Designing a minibinder against a Streptomyces MerR family DNA-binding protein

Target sequence: MKDVEWLGICTKLRSSGMPLATIRQYVELARQGPGTERDRLELLRRHVNHVEAQIQELQEALDVMRYKVRIYEDHLVRGEADRLWNPSHPSAAQAGPHQERHPSEVT

Starting binder: NDSSSVMDIFLLFLNLLEELGDNAPEYYDKIVKFLDNPVDNLPSLSPEQKEEIKEAMKKFAEDVVEEIKEELKKKKQ

Modelled complex:
């Protein structure tokens, strides 16, 4: 009964990036039985910290992708496809010196 | 008692995967078949428990083999 749950945990550890050698160490500690619980906890804690760092990196990448999607959607609605080529210049639509200042600007 | 024997079988399996390294995909079917006999011979497990253990070990091996296959594709590119 507990063997299937335990093996399922090892599969999740592997799928979340734990090296085979570290999984072997975890299983060896578990096989030794009582007295190794603290060592097993430390192995798991180190891996949790690693996975949390990876989740943070993925979240940051996702935020960039969502920003890019919003930029493309906005430009396609307005028919400004050429500006998708240079996304680092989102508001450089100012025409040279002939653009007027309006005194109606509100603070 | 049988829990320790399952752990021993899995440790042997992990050692085989580590030793084979990049060759593990080539030997996957043989490795999985090799596990069937030790698990089937565990005396205090029901047939259902034996099948669940074998399926869990096979799933673990499949995930490892797929990762190695992907790494090998990257090396050839």
């Amino acid at each position: 009964m507990k063997d299937v749950e335990w093996l399922g945990i090892c599969t999740k550890l592997r799928s979340s990036g734990m090296p085979l050698a570290t999984i072997r160490q975890y299983v060896e500690l578990a096989r030794q039985g009582p007295g190794t619980e603290r060592d097993r906890l430390e192995l798991l804690r180190r891996h949790v910290n690693h996975v949390e760092a990876q989740i943070q990196e993925l979240q940051e990448a996702l935020d960039v992708m969502r920003y890019k999607v919003r930029i493309y959607e906005d430009h396609l609605v307005r028919g400004e496809a050429d500006r998708l080529w240079n996304p680092s210049h989102p508001s450089a639509a100012q025409a040279g010196p002939h653009q007027e200042r309006h005194p109606s600007e509100v603070t | 008692n049988d829990s320790s024997s399952v752990m021993d079988i899995f440790l042997l399996f992990l050692n085989l995967l580590e030793e084979l390294g990049d060759n593990a995909p080539e030997y996957y079917d043989k490795i999985v078949k090799f596990l069937d006999n030790p698990v089937d011979n565990l005396p205090s497990l029901s047939p259902e428990q034996k099948e669940e253990i074998k399926e869990a070990m096979k799933k673990f091996a499949e995930d490892v083999v797929e990762e190695i296959k992907e790494e090998l594709k990257k090396k050839k590119q």

All structures and outcomes described here are model predictions, and none has been checked by experiment.

1. How does the starting binder, the first incumbent, fare with the replacements F10L, L17I and K59E? In helix 1, F10 packs against the target's W6, L7, C10 and V27, and L17 grazes target L20; in helix 3, K59 rests on target T11. The mutant comes out behind in the prediction, with no reliable placement on the target. Leucine may fill the hydrophobic patch less fully than phenylalanine, although the replacements cannot be judged separately.

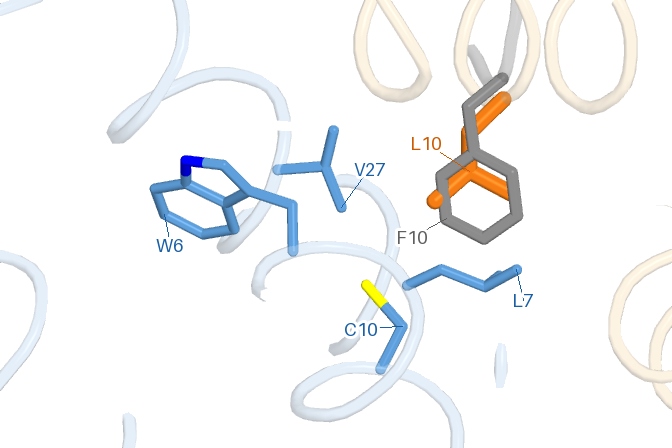
Binder replacement F10L, with the old side chain gray, the new one orange, and target W6, L7, C10 and V27 blue. Each close-up shows one of several predicted models, with close polar atoms joined by dashes; a bond that most other predictions lack is treated as absent in the text.

2. What happens with D8T, L17S and K59N? Binder D8 forms a salt bridge with target R31, while L17 and K59 lie by target L20 and T11. The prediction puts this mutant behind, and its binding position is uncertain. Threonine cannot offset arginine's charge, which is one plausible cause.

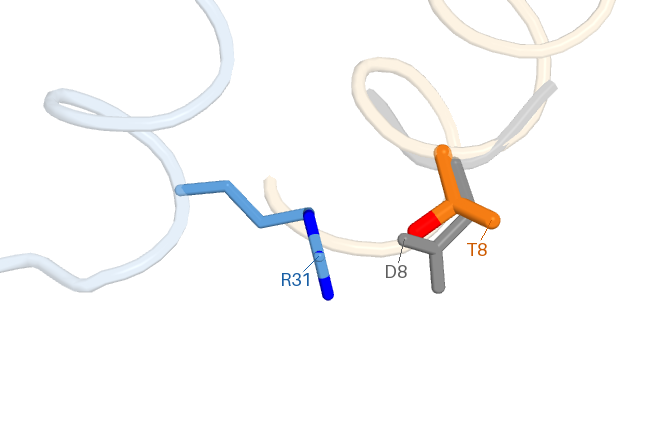
D8T beside target R31.

3. Where do L14I, E52S and M57K leave the design? Binder L14 meets target I23 and R24, E52 meets target V4, and M57 covers target L7. The design falls behind, with no dependable model of the complex. M57K is the chemical suspect, since it puts a charge where methionine lay against a leucine.

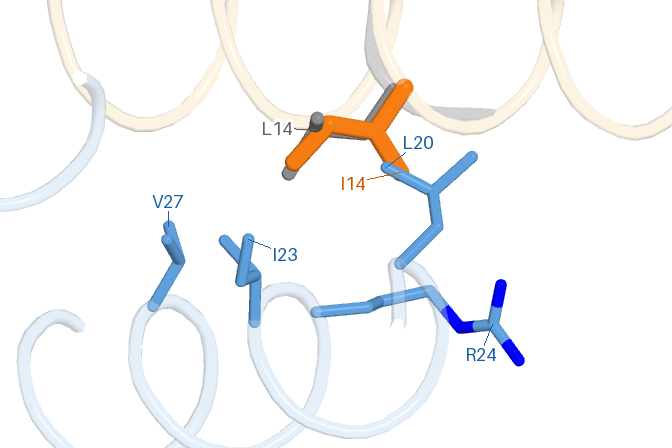
L14I with target L20, I23, R24 and V27.

4. What about S3T, N23K and P43S? Binder S3 hydrogen-bonds to target D3; N23 in helix 2 and P43 in a loop have no lasting contact. This mutant comes out about level and is not kept. Threonine retains the hydroxyl and the hydrogen bond, and the other positions remain uninvolved.

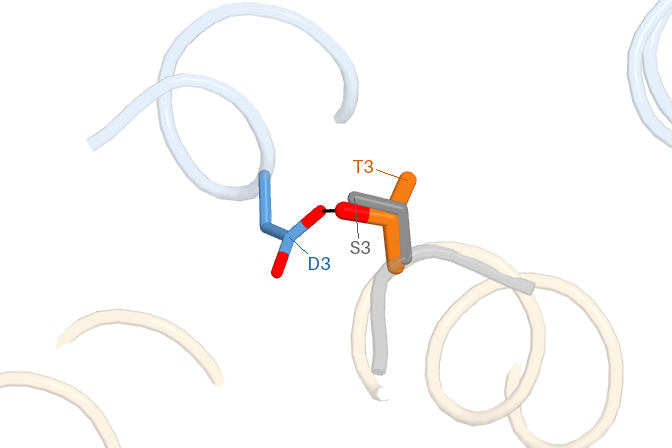
S3T next to target D3.

5. How do E18R and I53V compare with the incumbent? Binder E18 packs on target L20, hydrogen-bonds to the backbone of A21 and pairs with R24; binder I53 touches target D3. The mutant trails in the prediction and finds no convincing docked position. Swapping an acid for a positive charge beside target R24 probably brings repulsion, though the smaller valine could contribute.

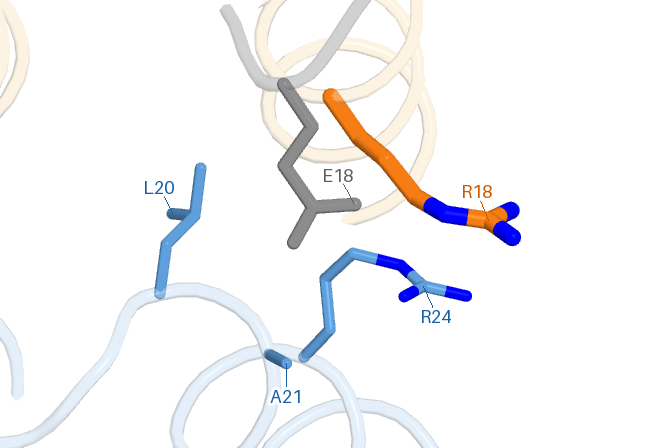
E18R with target L20, A21 and R24.

6. What follows from S4K and Q49D? Binder S4 just brushes target R31, as Q49 does target M1. The mutant comes out ahead and becomes the incumbent. K4 still only brushes target R31, D49 has no regular partner, and binder K59 loosens from target T11. These contacts do not explain the gain.

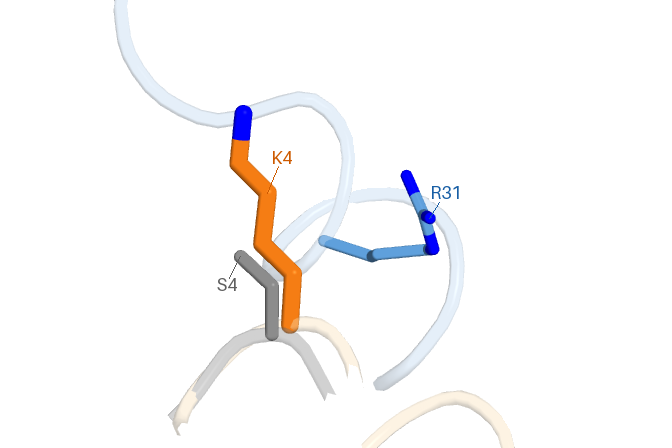
S4K near target R31.

7. What is the effect of E19K, E48K and E67Q? Binder E19 and E48 make no persistent contact, whereas E67 in helix 3 forms a salt bridge with target R14. The prediction places the mutant ahead, so all three are carried forward. Q67 hydrogen-bonds to target R14, neither lysine engages, and binder E52 eases off target V4. A neutral amide evidently can partner this arginine, but the benefit might instead come from the binder's altered surface charge.

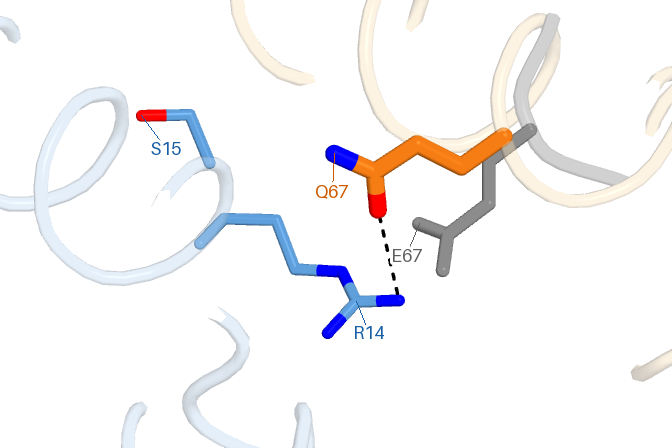
E67Q with target R14 and S15.

8. How does the pair L17Q and D63N perform? Binder L17 only skims target L20, and D63 only skims target T11. The mutant lands far behind, without a trustworthy bound arrangement. Such light contacts hardly account for that. Every mutant so far that alters L17 has lost ground, so it may support the binder's fold, but it has never been changed alone.

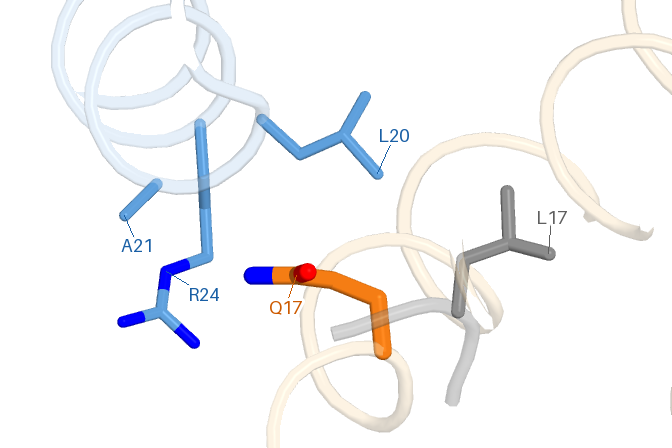
L17Q with target L20, A21 and R24.

9. What do K59E and D63E do together? Both original binder residues make only glancing contact with target T11. This mutant moves ahead in the prediction and takes over as incumbent. E59 remains marginal, while E63 packs against target T11, R14 and S15; binder E18 loses some packing on target A21. Glutamate's extra methylene likely supplies useful reach at position 63. K59E also appeared in mutant 1, which suggests the trouble there lay with F10L or L17I.

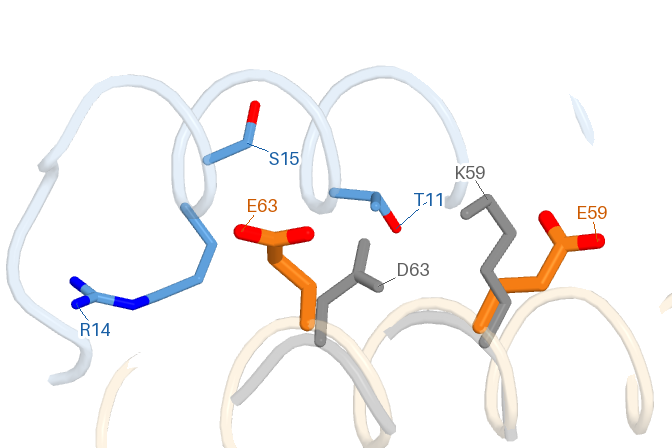
D63E and K59E with target T11, R14 and S15.

10. How does the incumbent respond to N15D and E52A? Binder N15 has no stable contact, and E52 now scarcely reaches target V4. The two designs finish about even, and the incumbent stays. D15 finds no partner and A52 is just as peripheral, although binder E18 picks up a hydrogen bond to the backbone of target A21. Position 52 seems to contribute little.

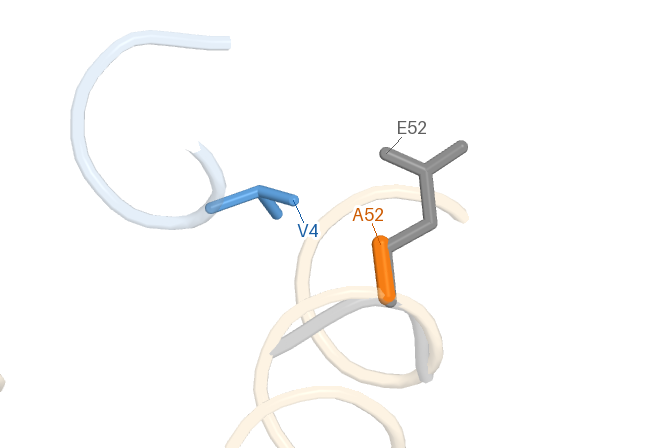
E52A near target V4.

11. And if N15D comes with D2T and F13L? None of these helix 1 residues is in regular contact with the target. The mutant comes out ahead and is adopted. D15 now forms a salt bridge with target R24, T2 grazes target D3, and L13 stays out of contact. Binder V6 and I53 lose their packing on target W6 and D3, respectively. The salt bridge may help, but N15D brought neither bridge nor gain in mutant 10, so its companions probably matter.

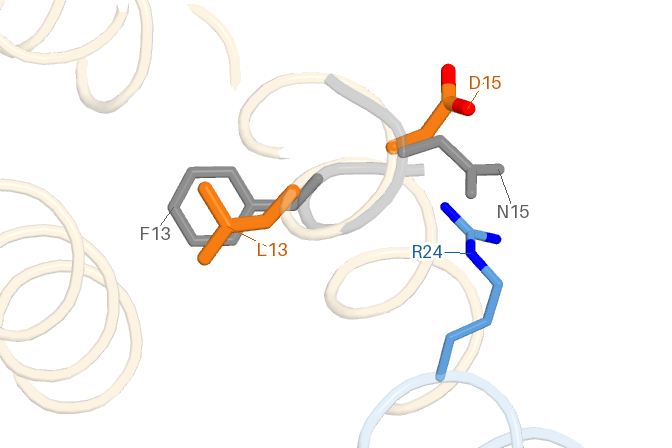
N15D and F13L with target R24.

12. What comes of K4A, M7L and F10V? Binder K4 lies against the like-charged target R31, M7 spans target W6, V27, A30 and R31, and F10 contacts target W6, L7, C10 and V27. The prediction leaves this mutant far behind. A4 loses contact, L7 in the binder misses target V27, and V10 keeps only that valine. Binder L14 and F60 also lose target I23 and T11, respectively, amid other shifts. The shorter side chains probably underfill the hydrophobic center, an effect that relieving the charge clash does not offset.

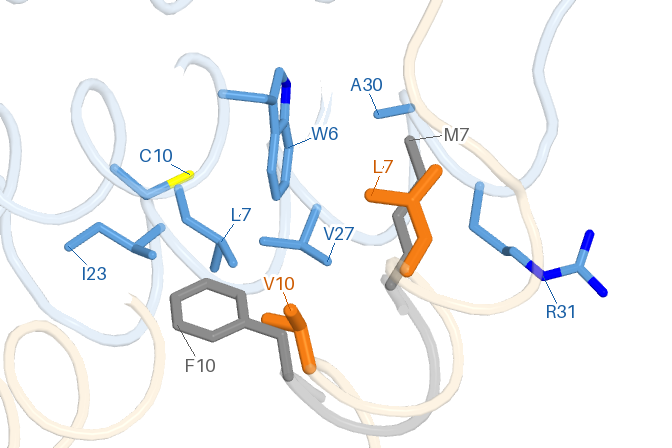
M7L and F10V with target W6, L7, C10, I23, V27, A30 and R31.

13. How do E18Q, E52I and Q67E turn out? Binder E18 holds target L20, A21 and R24, E52 is at the edge of target V4, and Q67 hydrogen-bonds to target R14, including its backbone. The mutant comes out behind. Q18 keeps only the packing on target L20, I52 packs on target V4, and E67 trades its hydrogen bonds for a salt bridge. Together with mutant 5, this points to a preference for an acid at position 18, though reverting position 67 may also cost something.

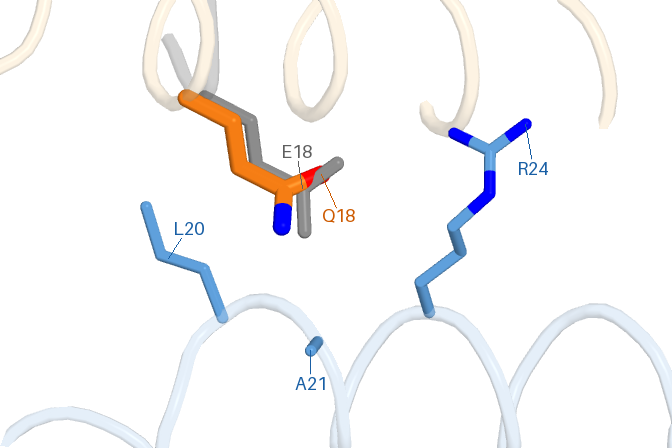
E18Q with target L20, A21 and R24.

14. What results from L14I, L35I and E59A? Binder L14 sits on target I23 and R24, L35 has no consistent contact, and E59 lightly touches target T11. The prediction is about the same, so the incumbent remains. I14 packs on target L20 and R24, while I35 and A59 add nothing new. Either branched side chain appears acceptable at position 14, strengthening the suspicion against M57K in mutant 3.

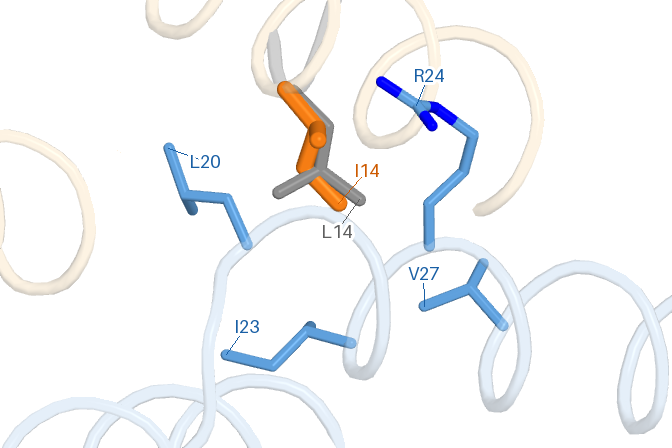
L14I among target L20, I23, R24 and V27.

15. Where does S3T stand when combined with D29N and K33S? Binder S3 hydrogen-bonds to target D3, and the two helix 2 residues have no firm contact. The mutant draws roughly level and is set aside. T3 keeps the bond, binder V6 and I53 regain target W6 and D3, and binder K4 no longer crowds the charge of target R31. These adjustments appear too minor to matter.

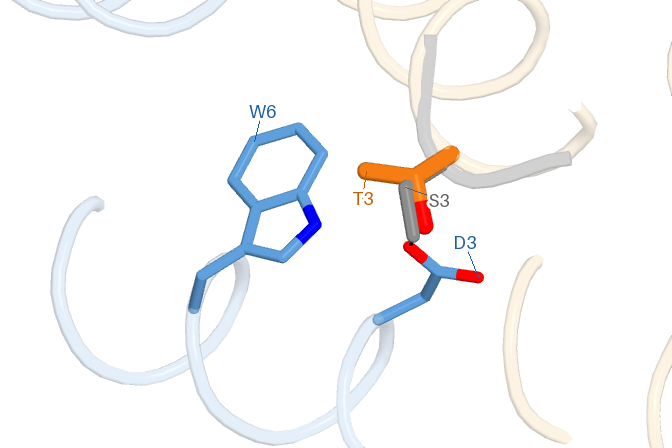
S3T with target D3 and W6.

16. What about S3T with K73A? Binder S3 again starts bonded to target D3, while K73 in helix 3 makes no sustained contact. Neither design pulls ahead, and the incumbent is retained. The hydrogen bond survives, A73 stays uninvolved, and the small shifts of mutant 15 recur. Serine and threonine seem interchangeable here.

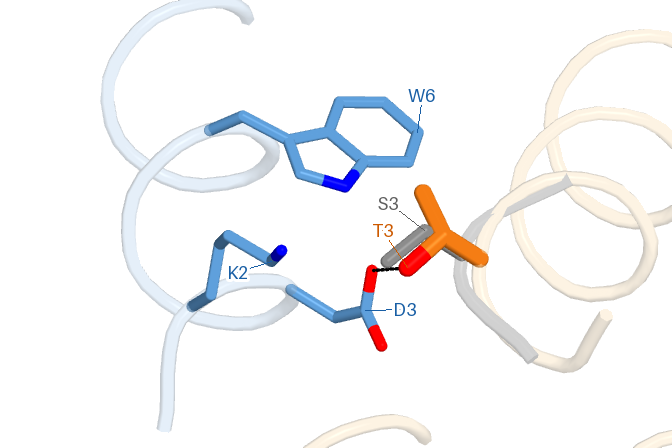
S3T with target K2, D3 and W6.

The best design is mutant 11, which carries D2T, S4K, F13L, N15D, E19K, E48K, Q49D, K59E, D63E and E67Q. It comes out far ahead of the start, with a confidently predicted interface.

Final binder: NTSKSVMDIFLLLLDLLEKLGDNAPEYYDKIVKFLDNPVDNLPSLSPKDKEEIKEAMKEFAEEVVEQIKEELKKKKQ

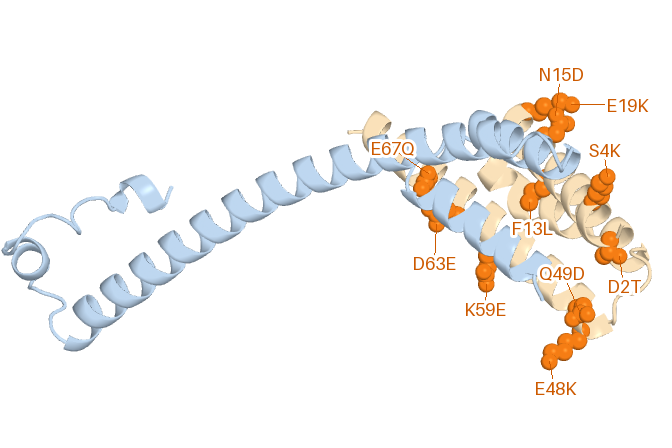
The final complex, with the target pale blue, the binder pale orange and side chains that differ from the start as orange spheres.

For this target, the predictions favor a well-filled hydrophobic center built from binder helices 1 and 3. M7 and F10 cover the patch around target W6, L7 and V27, with L11 and leucine or isoleucine at position 14 alongside. A56 and M57 meet target L7, while F60 and V64 extend the cover toward target R14 and L20.

Around that center, the predictions favor polar partners for the target's arginines: binder D8 for R31, D15 and E18 for R24, and E63 and Q67 for R14. A small hydroxyl side chain at binder position 3 suits target D3, and positions 52 and 59 look permissive. Mutants that shrink M7 and F10, put a charge at position 57, remove the acid at 8 or 18, or replace L17 all come out behind. Those changes are best avoided, with the caution that each was tried only alongside others.